User: The target is the ribosomal silencing factor RsfS from Candidatus Marinimicrobia. Its site combines strands, loops and a helical edge, and the binder is an 84-residue minibinder.

Target sequence: MFEKIEIPKPTLEESLELATHIGQLALEKKAEDVRVLNVHNLTSITDVFVICSASSDVQVKAIADHILDEMSPYERPWHKEGYESREWILLDYVNVVVHIFHDSARKYYNLERLWADAEVIVLEDTDGPEDGLPESEKPLFDE

Starting binder: MEILSEERKEEIRRELLKMLGDIKKLDLESIKVAEEIYRKAVKTYDSEELEKAGRRFVLGFQSMAAEIVEEYKKEFREALKKVQ

Backbone model:
């Protein structure tokens, strides 16, 4: 009686937290222009896209492999797709879908323009001292 | 989790297969149709295989990846035909 057998759908907040984590993993491998697109109200298939790019196919693969490796203790993607050109990798984590592009493919497909109505969060590479602000000014800490 | 009669499930299967076959273009309107087919399929049938095939198909549409969409449409159609 006390056990809930329901499998609750992740909240949008949980999806955004996962997407941010994945975006940070991409930044660790020097992914460029890492963006989180909130598509929660635009499609029913997922909550969030993570979109990033790299200047070589080797780096595209390295970013994807890093995400896969770091996520593997927690979950595996339902599928992953690498196009034959090796210019686009998709990782489907269900409530988050990751797109990793070679620079040329990102400009060509222009996925952000297709999803222009989405709220966008740009994740920045933390090269400065302020990247250590996790302890300061967490506005939701005293809730 | 819905409890549907076998007859209702067969009616839904035929409807979804027809809708899937009517998709002729890779465009924004077809994305909406593909999502509706997916949503109804996963609500009607409790099948991880069907859900995965449907997601690959819809994500192909949402990425405007015409090259792979026809392959995934075929896979989704076959999964829908055999699901209980």
């Amino acid at each position: 009686m006390f056990e809930k057998i329901e499998i609750p759908k992740p909240t949008l907040e949980e999806s955004l937290e996962l997407a941010t984590h994945i975006g940070q993993l991409a930044l660790e491998k020097k992914a460029e222009d890492v963006r989180v697109l909130n598509v929660h109200n635009l499609t029913s298939i997922t909550d969030v896209f993570v979109i990033c790019s790299a200047s070589s196919d080797v780096q595209v693969k390295a970013i994807a492999d890093h995400i896969l490796d770091e996520m593997s203790p927690y979950e595996r993607p339902w599928h992953k797709e690498g196009y034959e050109s090796r210019e686009w990798i998709l990782l489907d984590y269900v409530n988050v879908v990751v797109h990793i592009f070679h620079d040329s493919a990102r400009k060509y497909y222009n996925l952000e323009r297709l999803w222009a109505d989405a709220e966008v969060i740009v994740l920045e590479d933390t090269d400065g001292p302020e990247d250590g602000l996790p302890e300061s000014e967490k506005p939701l800490f005293d809730e | 989790m819905e409890i549907l009669s076998e007859e209702r499930k067969e009616e839904i299967r035929r409807e979804l297969l027809k809708m899937l076959g009517d998709i002729k273009k890779l465009d924004l309107e077809s994305i909406k149709v593909a999502e509706e087919i997916y949503r109804k399929a996963v609500k009607t049938y409790d099948s991880e295989e069907l859900e995965k095939a449907g997601r690959r198909f819809v994500l192909g549409f949402q990425s405007m990846a015409a090259e792979i969409v026809e392959e995934y449409k075929k896979e989704f159609r076959e999964a829908l035909k055999k699901v209980q």

How do the two meet?

Reply: Binder helix 3 lies across the target's strands, touching Trp78, Trp88 and Asp92, while helix 2 meets the target loop from Thr43 to Ile45. Structures and outcomes here are computed rather than measured, reflecting how a model judges each variant's interface.

User: What happens in the first trial, A65I?

Reply: It is predicted to diminish binding sharply, so the start remains the reference, the best design so far on which each trial builds. Binder Ala65, in the loop after helix 3, rests against target Trp88. With isoleucine the binder cannot be placed reliably, perhaps because this version of the loop cannot accommodate the bulk.

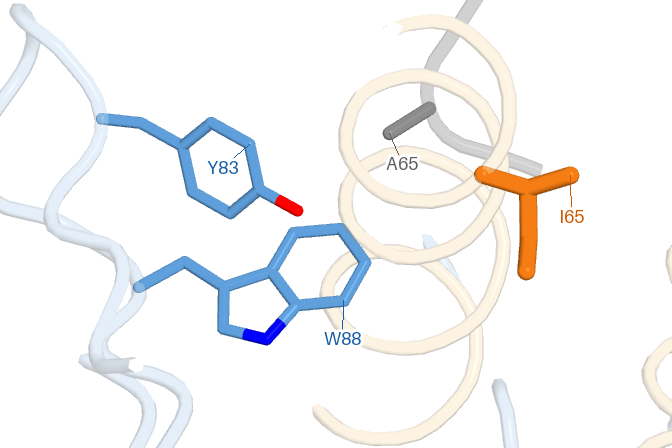
A65I overlaid on the reference pose near target Tyr83 and Trp88, with the old side chain gray, the new one orange and target residues blue. Throughout, dashed lines are the polar contacts of just the one model drawn; the discussion ignores those that don't recur across predictions.

User: What about L26P?

Reply: The ranking is essentially unchanged, and the reference stays. Neither leucine nor proline at this binder loop position touches the target steadily. Binder Gln62 loses its contact with target Ile45 and its backbone hydrogen bond with Trp115, at no evident cost.

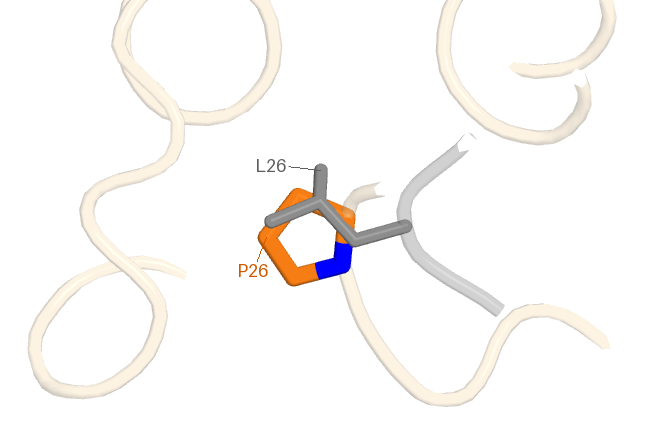
L26P, with no target residue close enough to draw.

User: How does E35L+R55M fare?

Reply: It ranks far lower and is dropped. Binder Glu35 in helix 2 hydrogen-bonds to target Thr43 and the Ser44 backbone. Binder Arg55 in helix 3 forms a salt bridge with target Asp92 and hydrogen-bonds to the Ile45 and Val94 backbones. Nonpolar replacements cannot make these bonds, and no dependable complex emerges, though this trial cannot divide the blame.

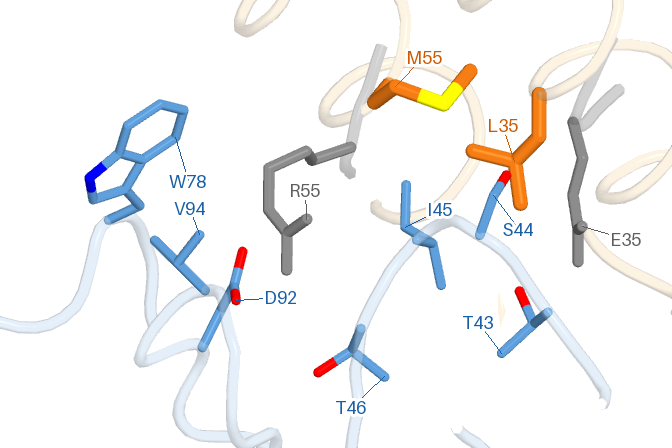
E35L+R55M overlaid on the reference pose, near target Thr43, Ser44, Ile45 and Asp92.

User: And Y38E?

Reply: The modelled interface deteriorates greatly, so tyrosine stays. Binder Tyr38 in helix 2 lies against target Ile45. Glutamate leaves the binder's placement uncertain, plausibly because a shorter, acidic side chain covers that hydrophobic residue poorly.

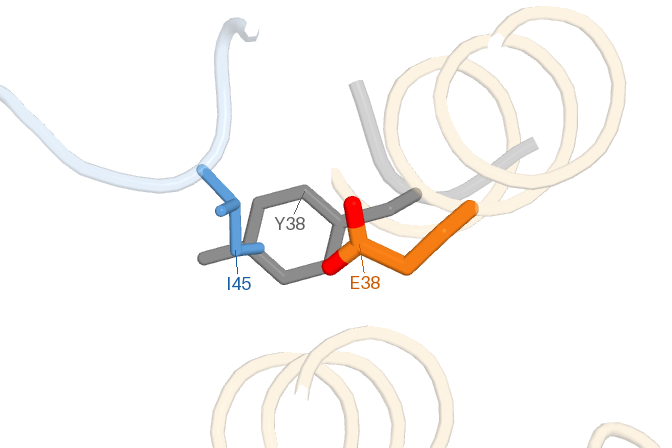
Y38E beside target Ile45.

User: What does reversing a charge with E51K do?

Reply: It is computed to be neutral and is not kept. Binder Glu51 in helix 3 touches target Trp78, whereas lysine finds no lasting partner. That contact therefore seems dispensable.

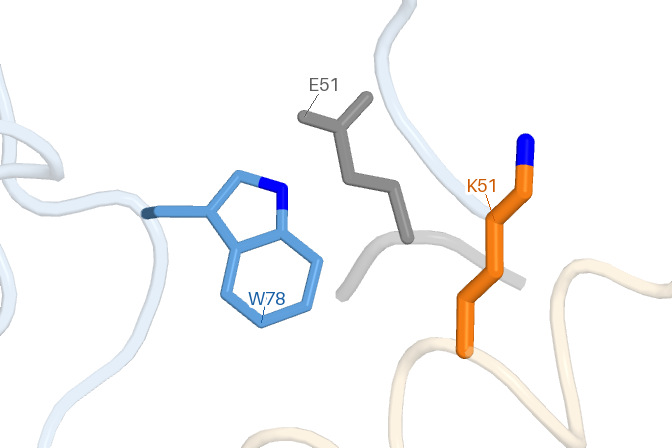
E51K beside target Trp78.

User: What comes of R55V?

Reply: This replacement is computed to be strongly unfavorable, so Arg55 stays. Besides its polar bonds, the binder's arginine lies along target Trp78 and Val94. Valine offers neither the reach nor the charge, which may be why the prediction settles on no clear arrangement.

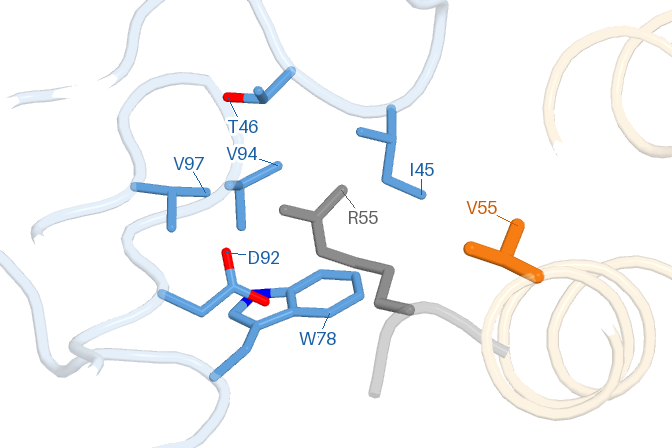
R55V overlaid on the reference pose, near target Ile45, Trp78, Asp92 and Val94.

User: And R55M on its own?

Reply: It too ranks far lower and is discarded. Methionine keeps much of arginine's length, yet the docking is still unreliable. Length alone appears insufficient without the charged group that pairs with target Asp92 and donates hydrogen bonds to the target backbone.

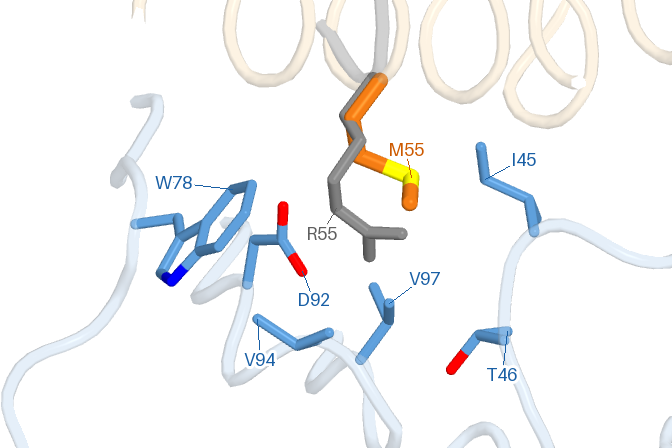
R55M overlaid on the reference pose, near target Ile45, Trp78, Asp92 and Val94.

User: What is the effect of M64G?

Reply: It is predicted to boost binding and becomes the reference. Binder Met64, in the loop after helix 3, leans on target Leu114, while glycine only grazes Tyr109. Elsewhere, binder Ile31 gains contact with target Trp115, and binder Glu35 loses its bond to the target's Ser44 backbone. Glycine's flexibility may let the helices settle differently.

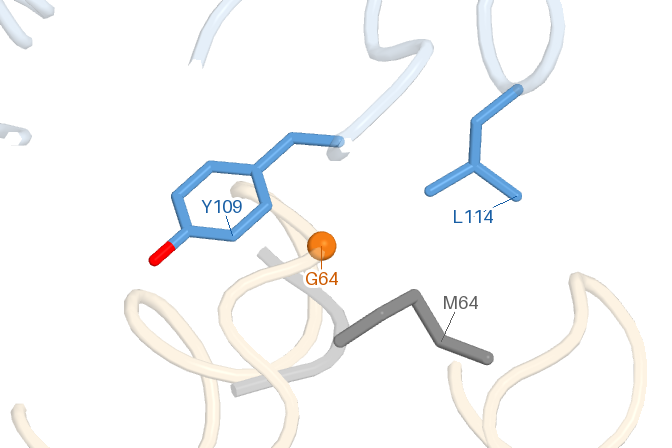
M64G with target Tyr109 and Leu114.

User: How does E35D+Y38R compare?

Reply: The pair ranks lower and is not carried forward. The binder's shorter Asp35 loses the hydrogen bond to target Thr43 and only skims that loop. Binder Arg38 still covers target Ile45 and adds a hydrogen bond to Ser44. Other contacts shift too, including the loss of binder Ile31 against target Trp115, so neither replacement can be singled out.

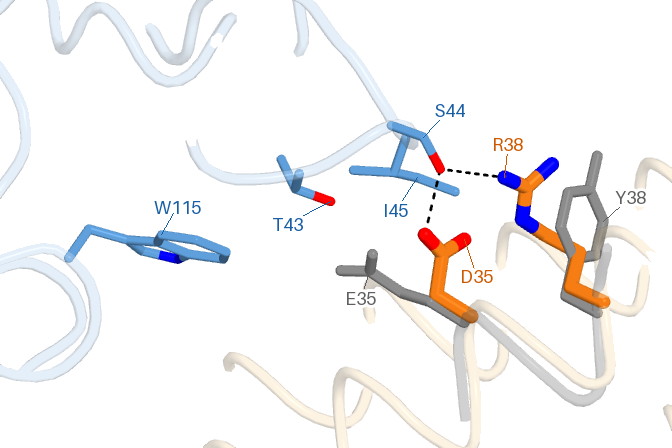
E35D+Y38R with target Thr43, Ser44, Ile45 and Trp115.

User: What about A65S?

Reply: Predicted binding holds about level, and alanine stays. Binder Ala65 touches target Tyr109 in this reference, but serine has no consistent contact. Helix 2 loses some packing while helix 3 gains some, and these shifts may cancel.

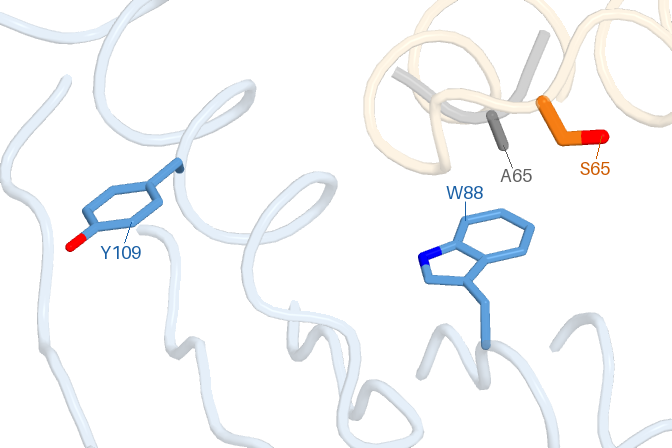
A65S with target Trp88 and Tyr109.

User: Where does K52Y land?

Reply: The modelled interface improves, and K52Y joins M64G in the reference. Binder Lys52 in helix 3 touches target His79, whereas tyrosine meets both His79 and Trp78. Its flat ring probably suits these aromatic neighbors better than a flexible lysine does.

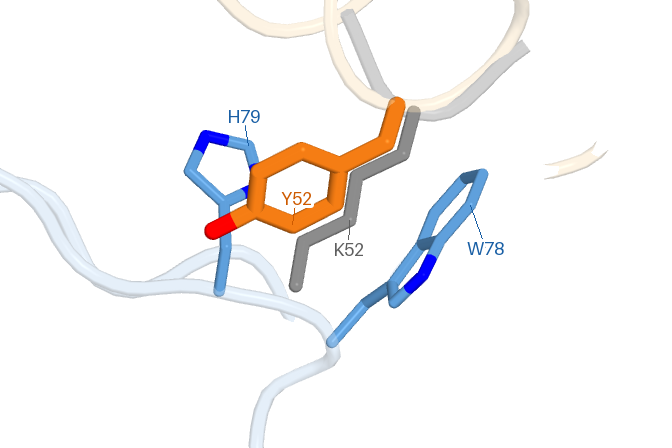
K52Y with target Trp78 and His79.

User: What happens with R55V+L59K?

Reply: It is predicted to diminish binding severely, leaving the reference as it is. Binder Leu59 in helix 3 nestles among target Ile45, Leu90, Asp92 and Val97, a mostly hydrophobic patch where burying lysine could be costly. The variant has no trustworthy placement, but R55V alone has that effect earlier, so the contribution of L59K is unknown.

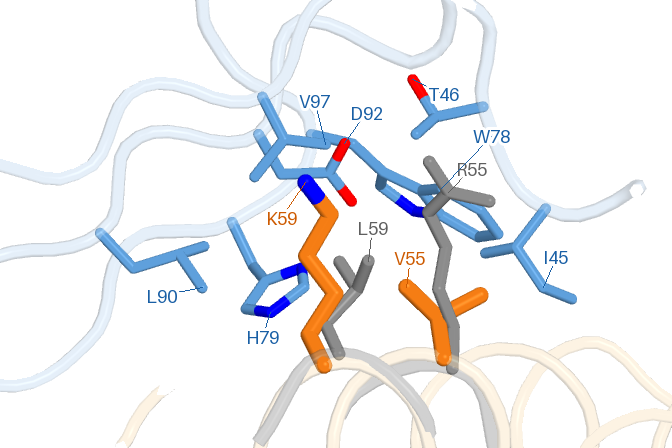
R55V+L59K overlaid on the reference pose, near target Ile45, Leu90, Asp92 and Val97.

User: And E35W?

Reply: It ranks far below the reference and is set aside. Binder Glu35 hydrogen-bonds to target Thr43 and sits against Ile45. With tryptophan the complex is poorly defined, suggesting that a bulky ring cannot stand in for that polar fit.

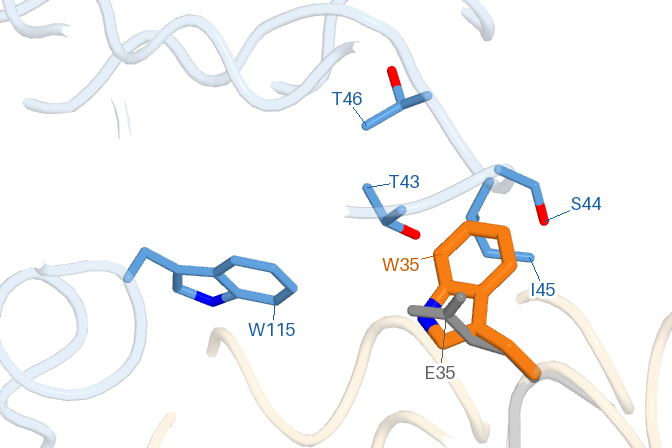
E35W overlaid on the reference pose, near target Thr43, Ser44, Ile45 and Trp115.

User: What does G60I+A65I do?

Reply: The pair is computed to be favorable, and both enter the reference. Binder Gly60 in helix 3 has no stable contact, while Ile60 reaches target Glu81 and Trp88. Binder Ile65 keeps alanine's contacts with target Trp88 and Tyr109 and adds Phe101, although binder Ser63 leaves Trp88. Fuller cover of this aromatic patch may explain the gain. A65I alone ranks far lower on the starting design, so its effect seems to depend on context, perhaps Gly64 or Ile60.

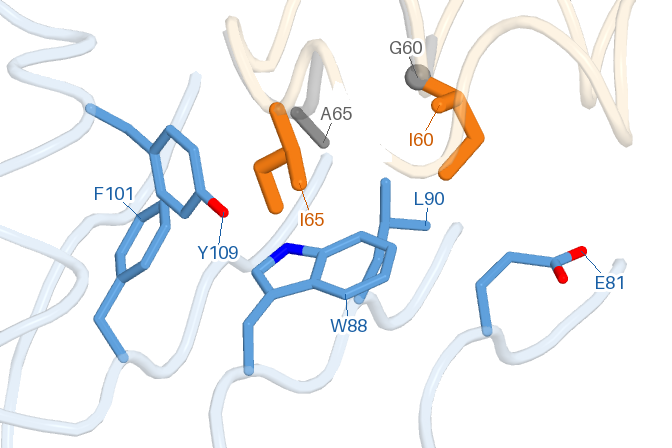
G60I+A65I with target Glu81, Trp88, Phe101 and Tyr109.

User: How about R56L+Q62W?

Reply: The modelled interface deteriorates badly, and neither is kept. In helix 3, binder Arg56 forms a salt bridge with target Glu81, while binder Gln62 hydrogen-bonds to target Thr43 and fits against Phe49 and Trp115. The variant cannot be positioned with confidence, which could reflect lost charge, added bulk or both.

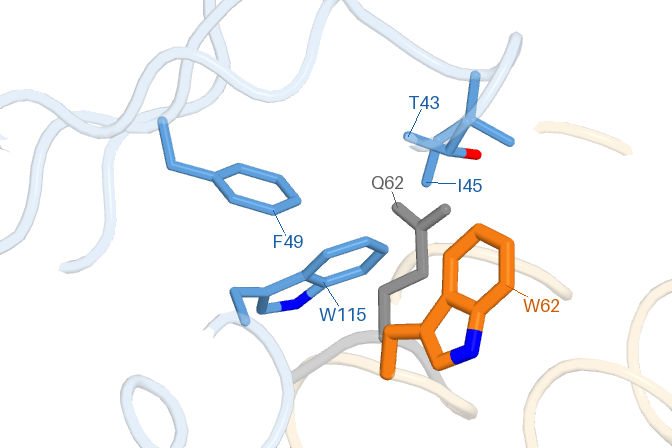
Q62W with target Thr43, Ile45, Phe49 and Trp115.

User: What does L26P do on the present reference?

Reply: Here it ranks higher and is adopted. Binder Leu26 now contacts target Leu114, which proline merely brushes. Farther away, binder Tyr52 gains a backbone hydrogen bond with target His79, and binder Arg55 also reaches that histidine. The local contacts do not explain the gain, though a stiffer loop might adjust how the binder sits.

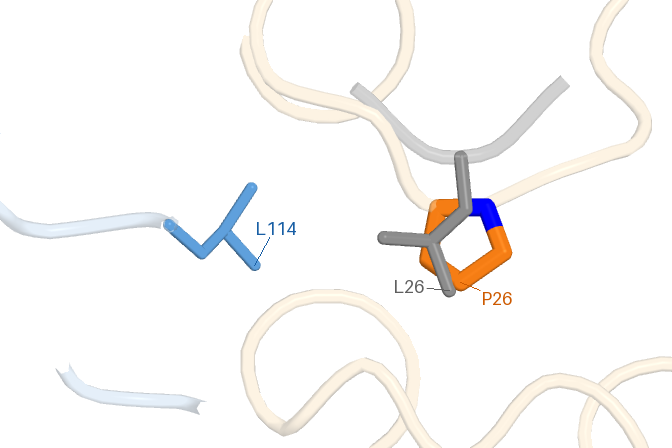
L26P beside target Leu114.

User: What follows from Y52T+R55D?

Reply: It is computed to be highly unfavorable, so the reference holds. The binder gives up the ring lying against target Trp78 and His79, and trades the salt bridge to target Asp92 for a like charge. No convincing complex results. Repulsion is plausible, but the two effects are not separated.

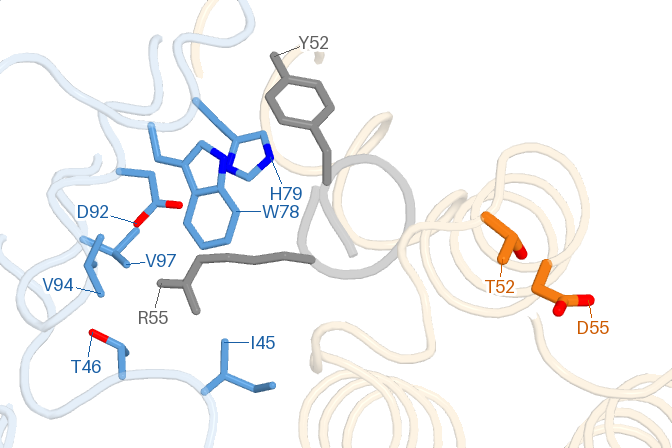
Y52T+R55D overlaid on the reference pose, near target Trp78, His79 and Asp92.

User: And I60R?

Reply: It is predicted to diminish binding greatly, and isoleucine stays. Binder Arg60 touches target Trp88 and Leu90, but loses isoleucine's contact with Glu81 and forms no salt bridge there. Binder Tyr52 loses its bond with target His79, and binder Glu67 shifts from target Tyr109 to Tyr108. A charged group may be poorly tolerated on this largely nonpolar surface.

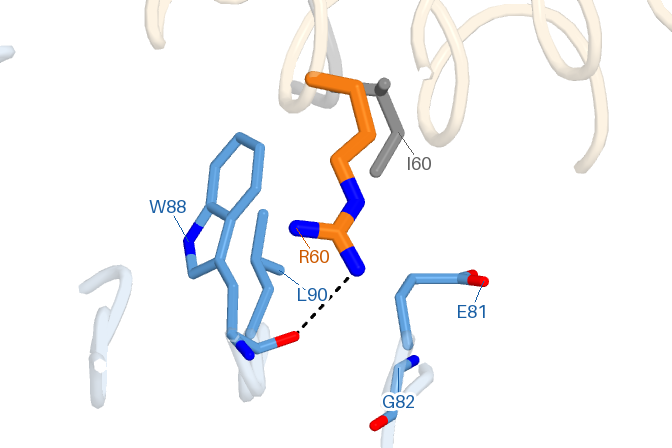
I60R with target Glu81, Gly82, Trp88 and Leu90.

User: How does S63E+Y72K turn out?

Reply: This variant ranks much lower and is dropped. Binder Ser63, ending helix 3, lightly touches target Trp88, His99 and Leu111, while binder Tyr72 in helix 4 hydrogen-bonds to target Glu81. The new binding arrangement is uncertain. Glutamate may crowd its neighbors, or lysine may substitute poorly for the ring.

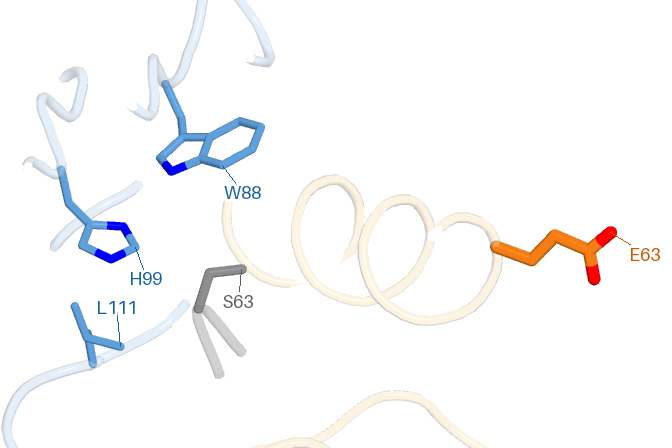
S63E overlaid on the reference pose, near target Trp88, His99 and Leu111.

User: Which design is best overall?

Reply: The one carrying L26P+K52Y+G60I+M64G+A65I, which ranks far higher than the start and has a confidently predicted interface.

Its sequence: MEILSEERKEEIRRELLKMLGDIKKPDLESIKVAEEIYRKAVKTYDSEELEYAGRRFVLIFQSGIAEIVEEYKKEFREALKKVQ

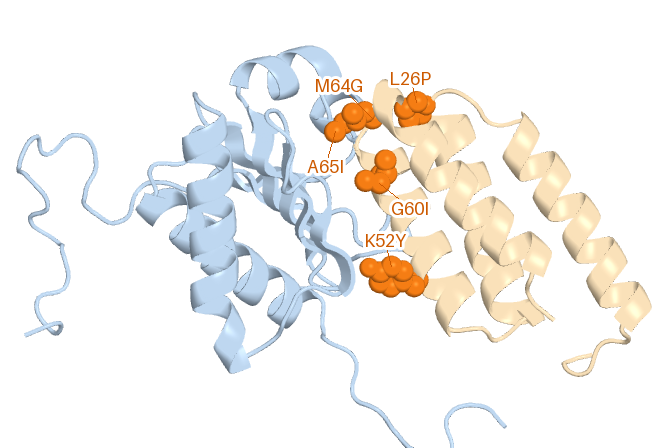
The whole final complex, with the target pale blue, the binder pale orange and side chains that differ from the start as orange spheres.

User: What does this target want from a binder?

Reply: The predictions favor polar anchors surrounded by hydrophobic packing. The clearest anchor is binder Arg55, paired with target Asp92 and the nearby backbone. At the target's Thr43 to Ile45 loop, they favor binder Glu35 for hydrogen bonding and Tyr38 for cover. Binder Arg56 and Tyr72 bond to target Glu81, binder Gln62 bonds to target Thr43, and binder Leu59 fills a hydrophobic patch, though these four are only replaced in pairs of edits.

The higher-ranking binders place an aromatic ring at position 52 against target Trp78 and His79, and isoleucines at 60 and 65 together around target Trp88. In the binder's loops, the predictions favor Gly64, with Pro26 and Ile65 depending on the surrounding sequence. They disfavor removing Arg55, putting a bulky ring at 35, or introducing glutamate at 38 or arginine at 60.